# Mutating a minibinder against a Mesorhizobium response regulator

The target was a response regulator from Mesorhizobium.

Target sequence: MLSPVVLVVEDEELISWNLEAELVEAGYTVALARSCAEAADFLDTHWPDVAVLDVRLSDGECIDAAKKLYANGVPFIVHSAFPPTDIDVAFRPGTSVSKPGGISDIVAEVTRLTASTKEPF

Starting binder sequence: SKEAVRYLKEFERLFDEFVEAMEKGDKKKIKKLRKELIEVATKLAKAIGEEKVVKKLADEDAVLAKEDEYFLIVFYHLLNFLKFKVRKLQ

All structures and binding outcomes here are predictions, with no measured affinities behind them.

## Candidate 1

Four binder mutations came together: Lys56 to Gly, Ile73 to Val, Phe81 to Tyr and Phe84 to Glu. Predicted affinity fell sharply, and the parent sequence was kept.

In the parent, Lys56 on helix 3 formed salt bridges with target Glu12 and Glu13. On helix 5, Ile73 lay against target Lys99 and Pro100, Phe81 against Trp17, Asn18 and Ala21, and Phe84 against Ala21, Glu22 and Glu25. The candidate could not be placed reliably. Losing the salt bridges and putting a carboxylate beside target glutamates were both plausible costs, but neither was isolated.

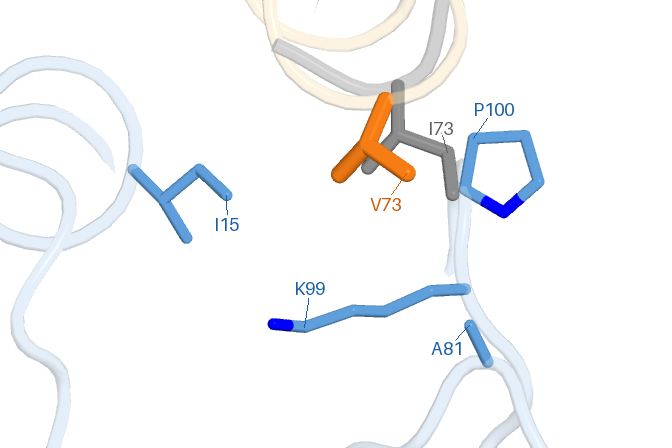
Binder Ile73 to Val near target Ile15, Ala81, Lys99 and Pro100, with the old side chain gray, the new one orange and target residues blue. Throughout, dashed lines are the polar contacts of just the one model drawn; a bond that most other predictions lack is treated as absent in the text.

## Candidate 2

Binder Arg34 to Lys left predicted affinity about where it was, and was not adopted. Neither side chain made a lasting contact with the target from this helix 2 position, and the positive charge was preserved.

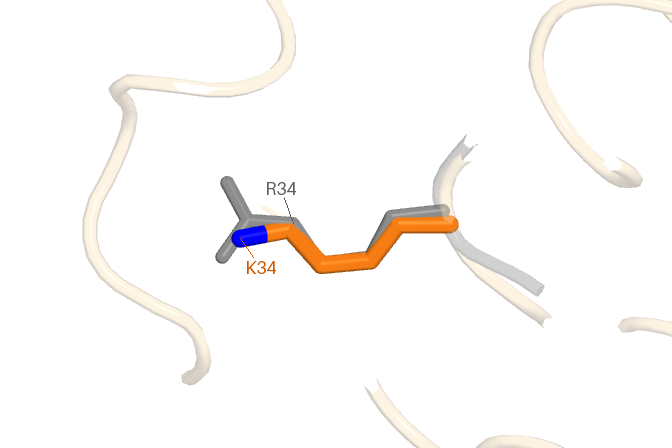
Binder Arg34 to Lys, with no target residue close enough to draw.

## Candidate 3

Binder Ile73 to Thr was strongly disfavored by the calculation and was dropped. Isoleucine had rested against target Lys99 and Pro100, whereas threonine gave no dependable binding mode. Both are beta-branched, but threonine is smaller and carries a hydroxyl, so the proline ring and lysine stalk probably needed a more hydrophobic partner.

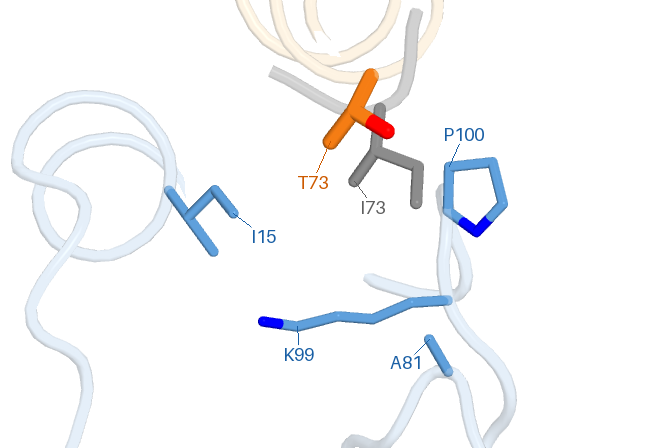
Binder Ile73 to Thr near target Ile15, Ala81, Lys99 and Pro100.

## Candidate 4

With Lys52 to Arg and Phe84 to Leu, the binder was predicted to bind better, and this became the parent sequence.

Arg52, on helix 3, lay against target Trp17 as the lysine had; a flat guanidinium group can suit an indole ring well. Leu84 kept the contact with target Ala21 but drew back from Glu22 and Glu25, perhaps a better fit at that acidic edge. Nearby, binder Tyr70 and Val74 picked up target Ile15, and binder Tyr76 shifted from target Pro100 and Gly101 to Ile103. The gain could not be assigned to either mutation alone.

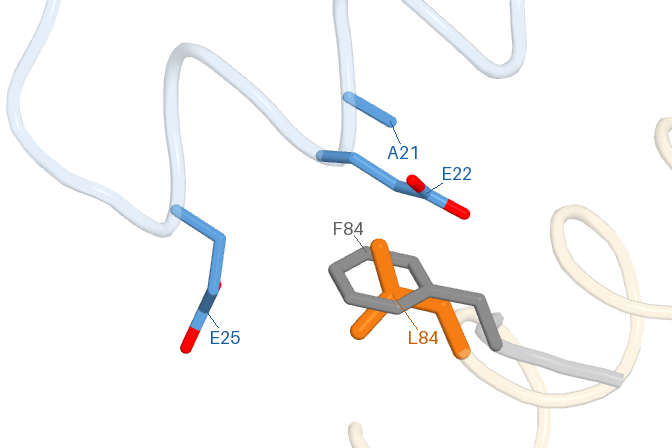
Binder Phe84 to Leu near target Ala21, Glu22 and Glu25.

## Candidate 5

Binder helix 5 received Ile73 to Tyr, Tyr76 to Leu, His77 to Ile and Asn80 to Leu. The set was computed to be highly unfavorable and was discarded.

In this parent's model, Ile73 met target Ala81, Tyr76 met Ile103, and Asn80 grazed Asn18 and Glu22. His77 sat against target Ile15, Asn18 and Leu19 and hydrogen-bonded to Asn18, which an isoleucine side chain cannot do. With no trustworthy complex for the candidate, the damage could not be traced to one position.

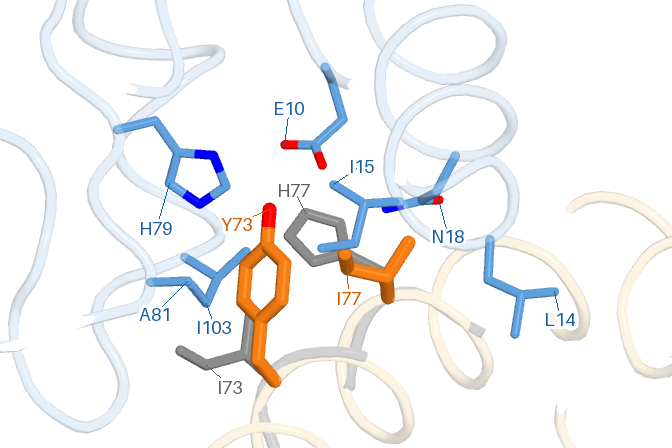
Binder His77 to Ile and Ile73 to Tyr, laid onto the earlier design's pose, near target Glu10, Leu14, Ile15, Asn18, His79, Ala81 and Ile103.

## Candidate 6

Binder His77 to Tyr was paired with Lys85 to Met, also on helix 5. The candidate was predicted to bind much worse, so the parent stood.

The tyrosine reached further than histidine, adding target Leu14, Pro100, Gly101 and Ile103 and hydrogen-bonding to the Gly101 backbone. Met85 only brushed target Ala21, where lysine had made no regular contact. However, binder Lys56 lost its salt bridge to target Glu13, and binder Lys66 lost its bridge to Glu12. Those losses may have outweighed the new packing.

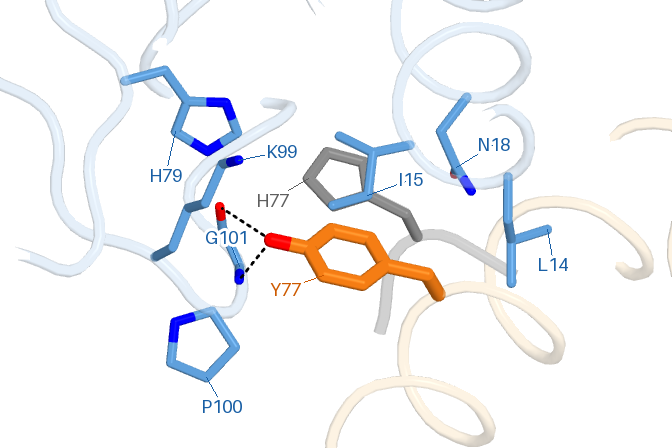
Binder His77 to Tyr near target Leu14, Ile15, Asn18, His79, Lys99, Pro100 and Gly101.

## Candidate 7

Binder His77 to Tyr was then made alone. Predicted affinity dropped steeply, and the parent was retained. Where histidine had hydrogen-bonded to target Asn18, the larger ring yielded no reliable placement of the binder. In this background, the tyrosine was enough to cause a large loss without Met85.

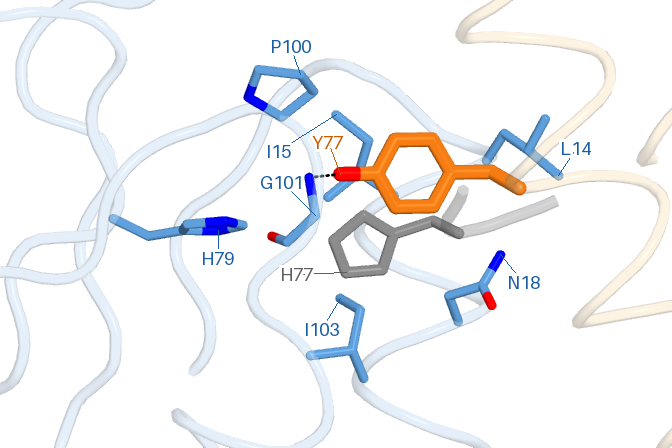
Binder His77 to Tyr near target Leu14, Ile15, Asn18, His79, Pro100, Gly101 and Ile103.

## Candidate 8

Binder Glu39 to Lys was computed to be roughly neutral and was not kept. Neither residue engaged the target from helix 2, which probably explains why reversing the charge mattered so little. Binder Tyr76 traded target Ile103 for Pro100, and binder Tyr70 reached target Glu12, to no evident benefit.

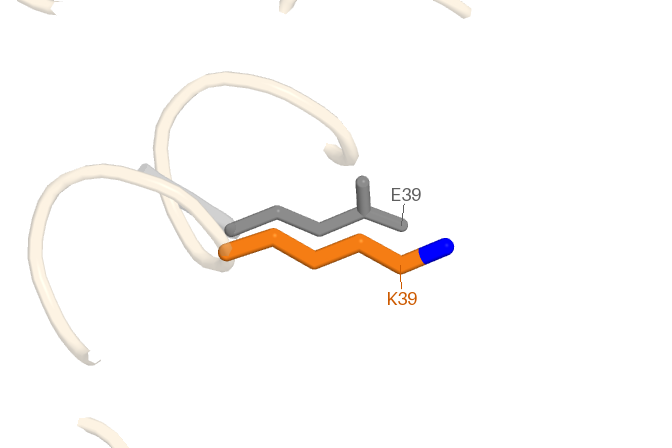
Binder Glu39 to Lys, with no target residue near enough to show.

## Candidate 9

The binder carrying Val74 to Trp was predicted to bind far worse and was set aside. The valine, on helix 5, had nestled against target Leu14 and Ile15, while tryptophan left the binding mode unresolved. The likely reading was that this hydrophobic spot had too little room for an indole.

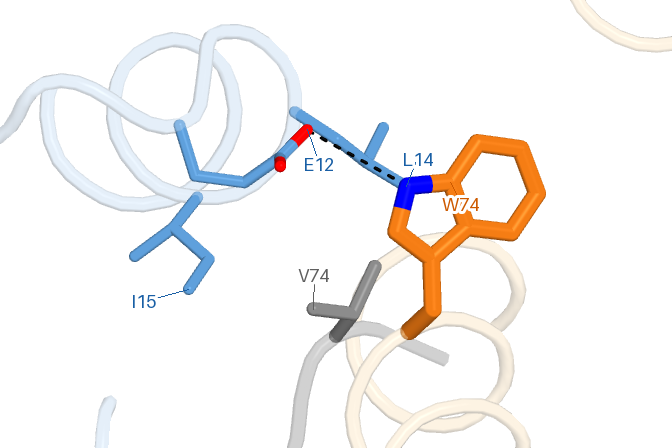
Binder Val74 to Trp near target Glu12, Leu14 and Ile15.

## Candidate 10

The binder mutations were Lys2 to Arg, Glu51 to Lys, His77 to Tyr and Lys85 to Met. Predicted affinity rose, and all four passed into the parent sequence.

Tyr77 gave up histidine's hydrogen bond to target Asn18 and formed bonds to His79 and the Gly101 backbone. It stayed against target Ile15 and Asn18 and extended to Lys99, Pro100 and Ile103, while binder Tyr76 returned to target Pro100 and Gly101. Met85 again only skimmed target Ala21.

This candidate differed from candidate 6 only by Arg2 on helix 1 and Lys51 on helix 3, and neither those positions' old nor new residues held a target contact. The added positive charge at 51 may have suited the acidic target surface, but the contacts did not explain how these mutations reversed the outcome.

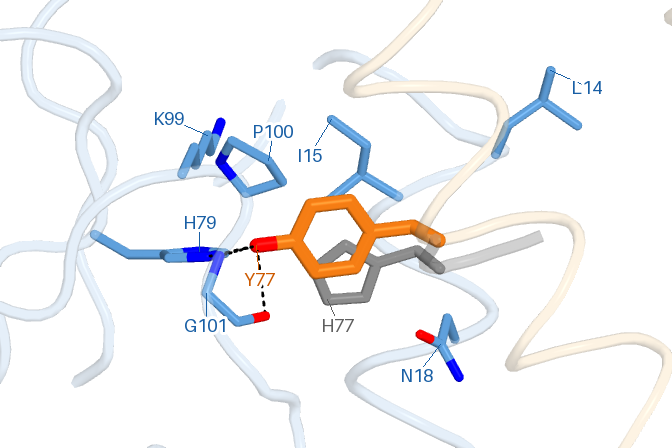
Binder His77 to Tyr near target Leu14, Ile15, Asn18, His79, Lys99, Pro100 and Gly101.

## Candidate 11

Binder Tyr76 to His together with Phe81 to Ser was disfavored by the calculation, and neither was kept.

His76 retained target Pro100 and replaced packing against Gly101 with a hydrogen bond to its backbone. Ser81 reached only target Asn18, giving up Trp17 and Ala21, and binder Val53 also lost Trp17. Uncovering the target's tryptophan seemed the likelier cost, although the mutations were not separated.

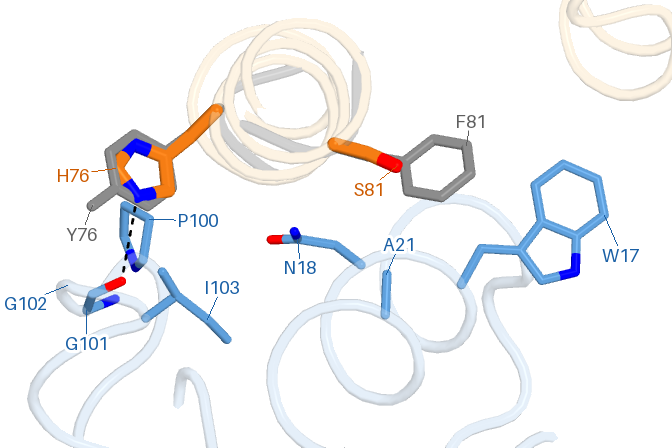
Binder Tyr76 to His and Phe81 to Ser near target Trp17, Asn18, Ala21, Pro100, Gly101, Gly102 and Ile103.

## Candidate 12

Binder Phe81 to Trp was computed to be very unfavorable, leaving the parent unchanged. The indole touched the same target residues as the phenyl ring, Trp17, Asn18 and Ala21, but binder Tyr77 lost target Lys99 and binder Leu84 lost Glu22. The extra bulk may have disturbed the seating of helix 5, though these small changes hardly accounted for so large a fall.

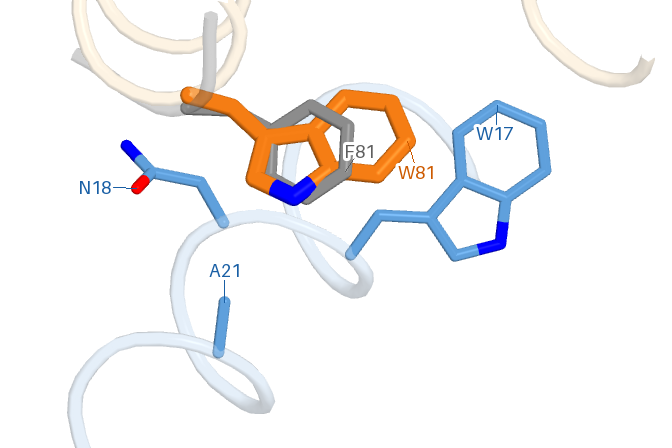
Binder Phe81 to Trp near target Trp17, Asn18 and Ala21.

## Candidate 13

Binder Phe15 to Tyr was favored by the calculation and entered the parent sequence. Neither ring at this helix 1 position had a persistent target contact, so the interface offered no explanation. The added hydroxyl may have acted through the binder's own fold.

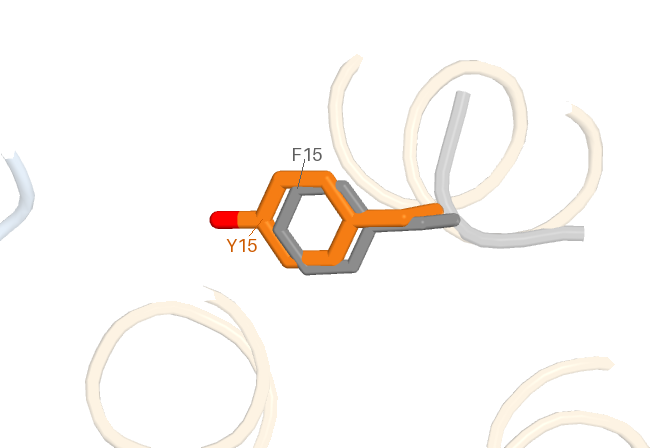
Binder Phe15 to Tyr, with no target residue within drawing range.

## Candidate 14

On changing binder Asn80 to Leu, predicted affinity fell, and asparagine stayed. It had lightly touched target Asn18 and Glu22, whereas leucine met Ile103. A salt bridge also appeared between binder Lys88 and target Glu25. Despite these gains, a small polar side chain apparently suited the neighboring amide and carboxylate better.

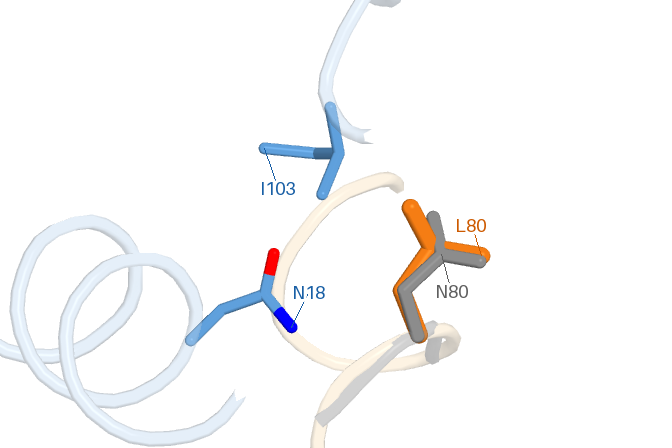
Binder Asn80 to Leu near target Asn18 and Ile103.

## Candidate 15

Binder Phe81 to Glu was heavily disfavored by the calculation and was not carried forward. Like serine, glutamate kept only target Asn18 and lost Trp17 and Ala21, and it also brought negative charge to an acidic helix. Binder Asn80 gained hydrogen bonds to target Asn18 and Glu22, and binder Lys88 paired with target Glu25, but these evidently could not replace the aromatic packing.

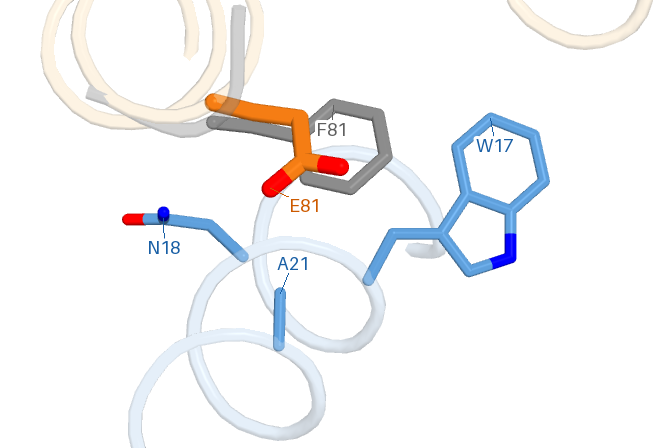
Binder Phe81 to Glu near target Trp17, Asn18 and Ala21.

## Candidate 16

This candidate combined binder Lys51 to Glu, Arg52 to Lys, Tyr70 to His and Met85 to Leu. It was predicted to bind worse, and the parent remained.

Position 51 still made no stable contact, and Lys52 lay against target Trp17 as arginine had. His70 kept tyrosine's faint touch on target Glu12 but not on Leu14, and Leu85 lost methionine's slight contact with Ala21. Binder Lys88 again paired with target Glu25. The loss fitted a preference for Lys51 or Arg52 without establishing either.

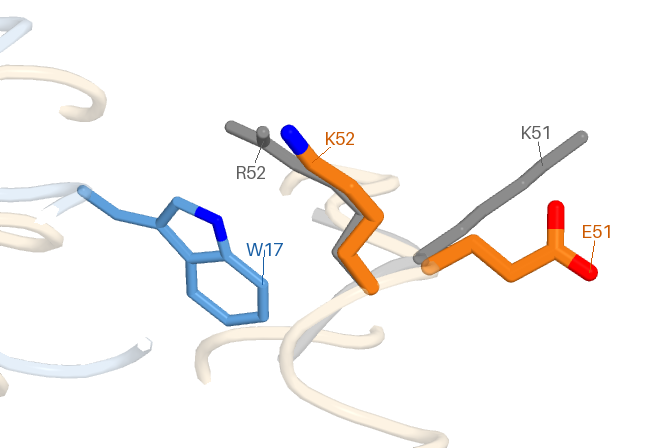
Binder Arg52 to Lys and Lys51 to Glu, with target Trp17.

## What the predictions favored

Candidate 13 was the best overall, predicted to bind far better than the start and with a confidently modelled interface. It carried Lys2 to Arg, Phe15 to Tyr, Glu51 to Lys, Lys52 to Arg, His77 to Tyr, Phe84 to Leu and Lys85 to Met.

Final binder sequence: SREAVRYLKEFERLYDEFVEAMEKGDKKKIKKLRKELIEVATKLAKAIGEKRVVKKLADEDAVLAKEDEYFLIVFYYLLNFLKLMVRKLQ

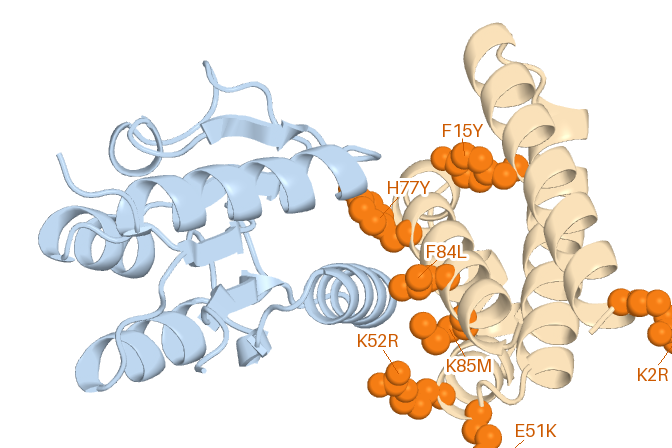
The final complex, with the target pale blue, the binder pale orange and side chains that differ from the start as orange spheres.

The predictions favored a closely fitted, largely hydrophobic face on binder helix 5. That meant isoleucine at 73 against target Lys99 and Pro100, a compact valine at 74 beside Leu78 on target Leu14, and phenylalanine at 81 over target Trp17, Asn18 and Ala21. Tyr76 covered target Pro100 and Gly101, and Leu84 met Ala21 and Glu22. Tyrosine at 77, hydrogen-bonded to target His79 and Gly101, was favored only in the company of Arg2, Lys51 and Met85.

On binder helix 3, the best model placed Arg52 and Val53 against target Trp17 and a positive Lys56 opposite Glu12 and Glu13. Position 80 did better as a polar asparagine than as leucine. The calculation argued against threonine at 73, tryptophan at 74 or 81, and glutamate at 81, and extra polar contacts at the rim did not make up for losing the central packing.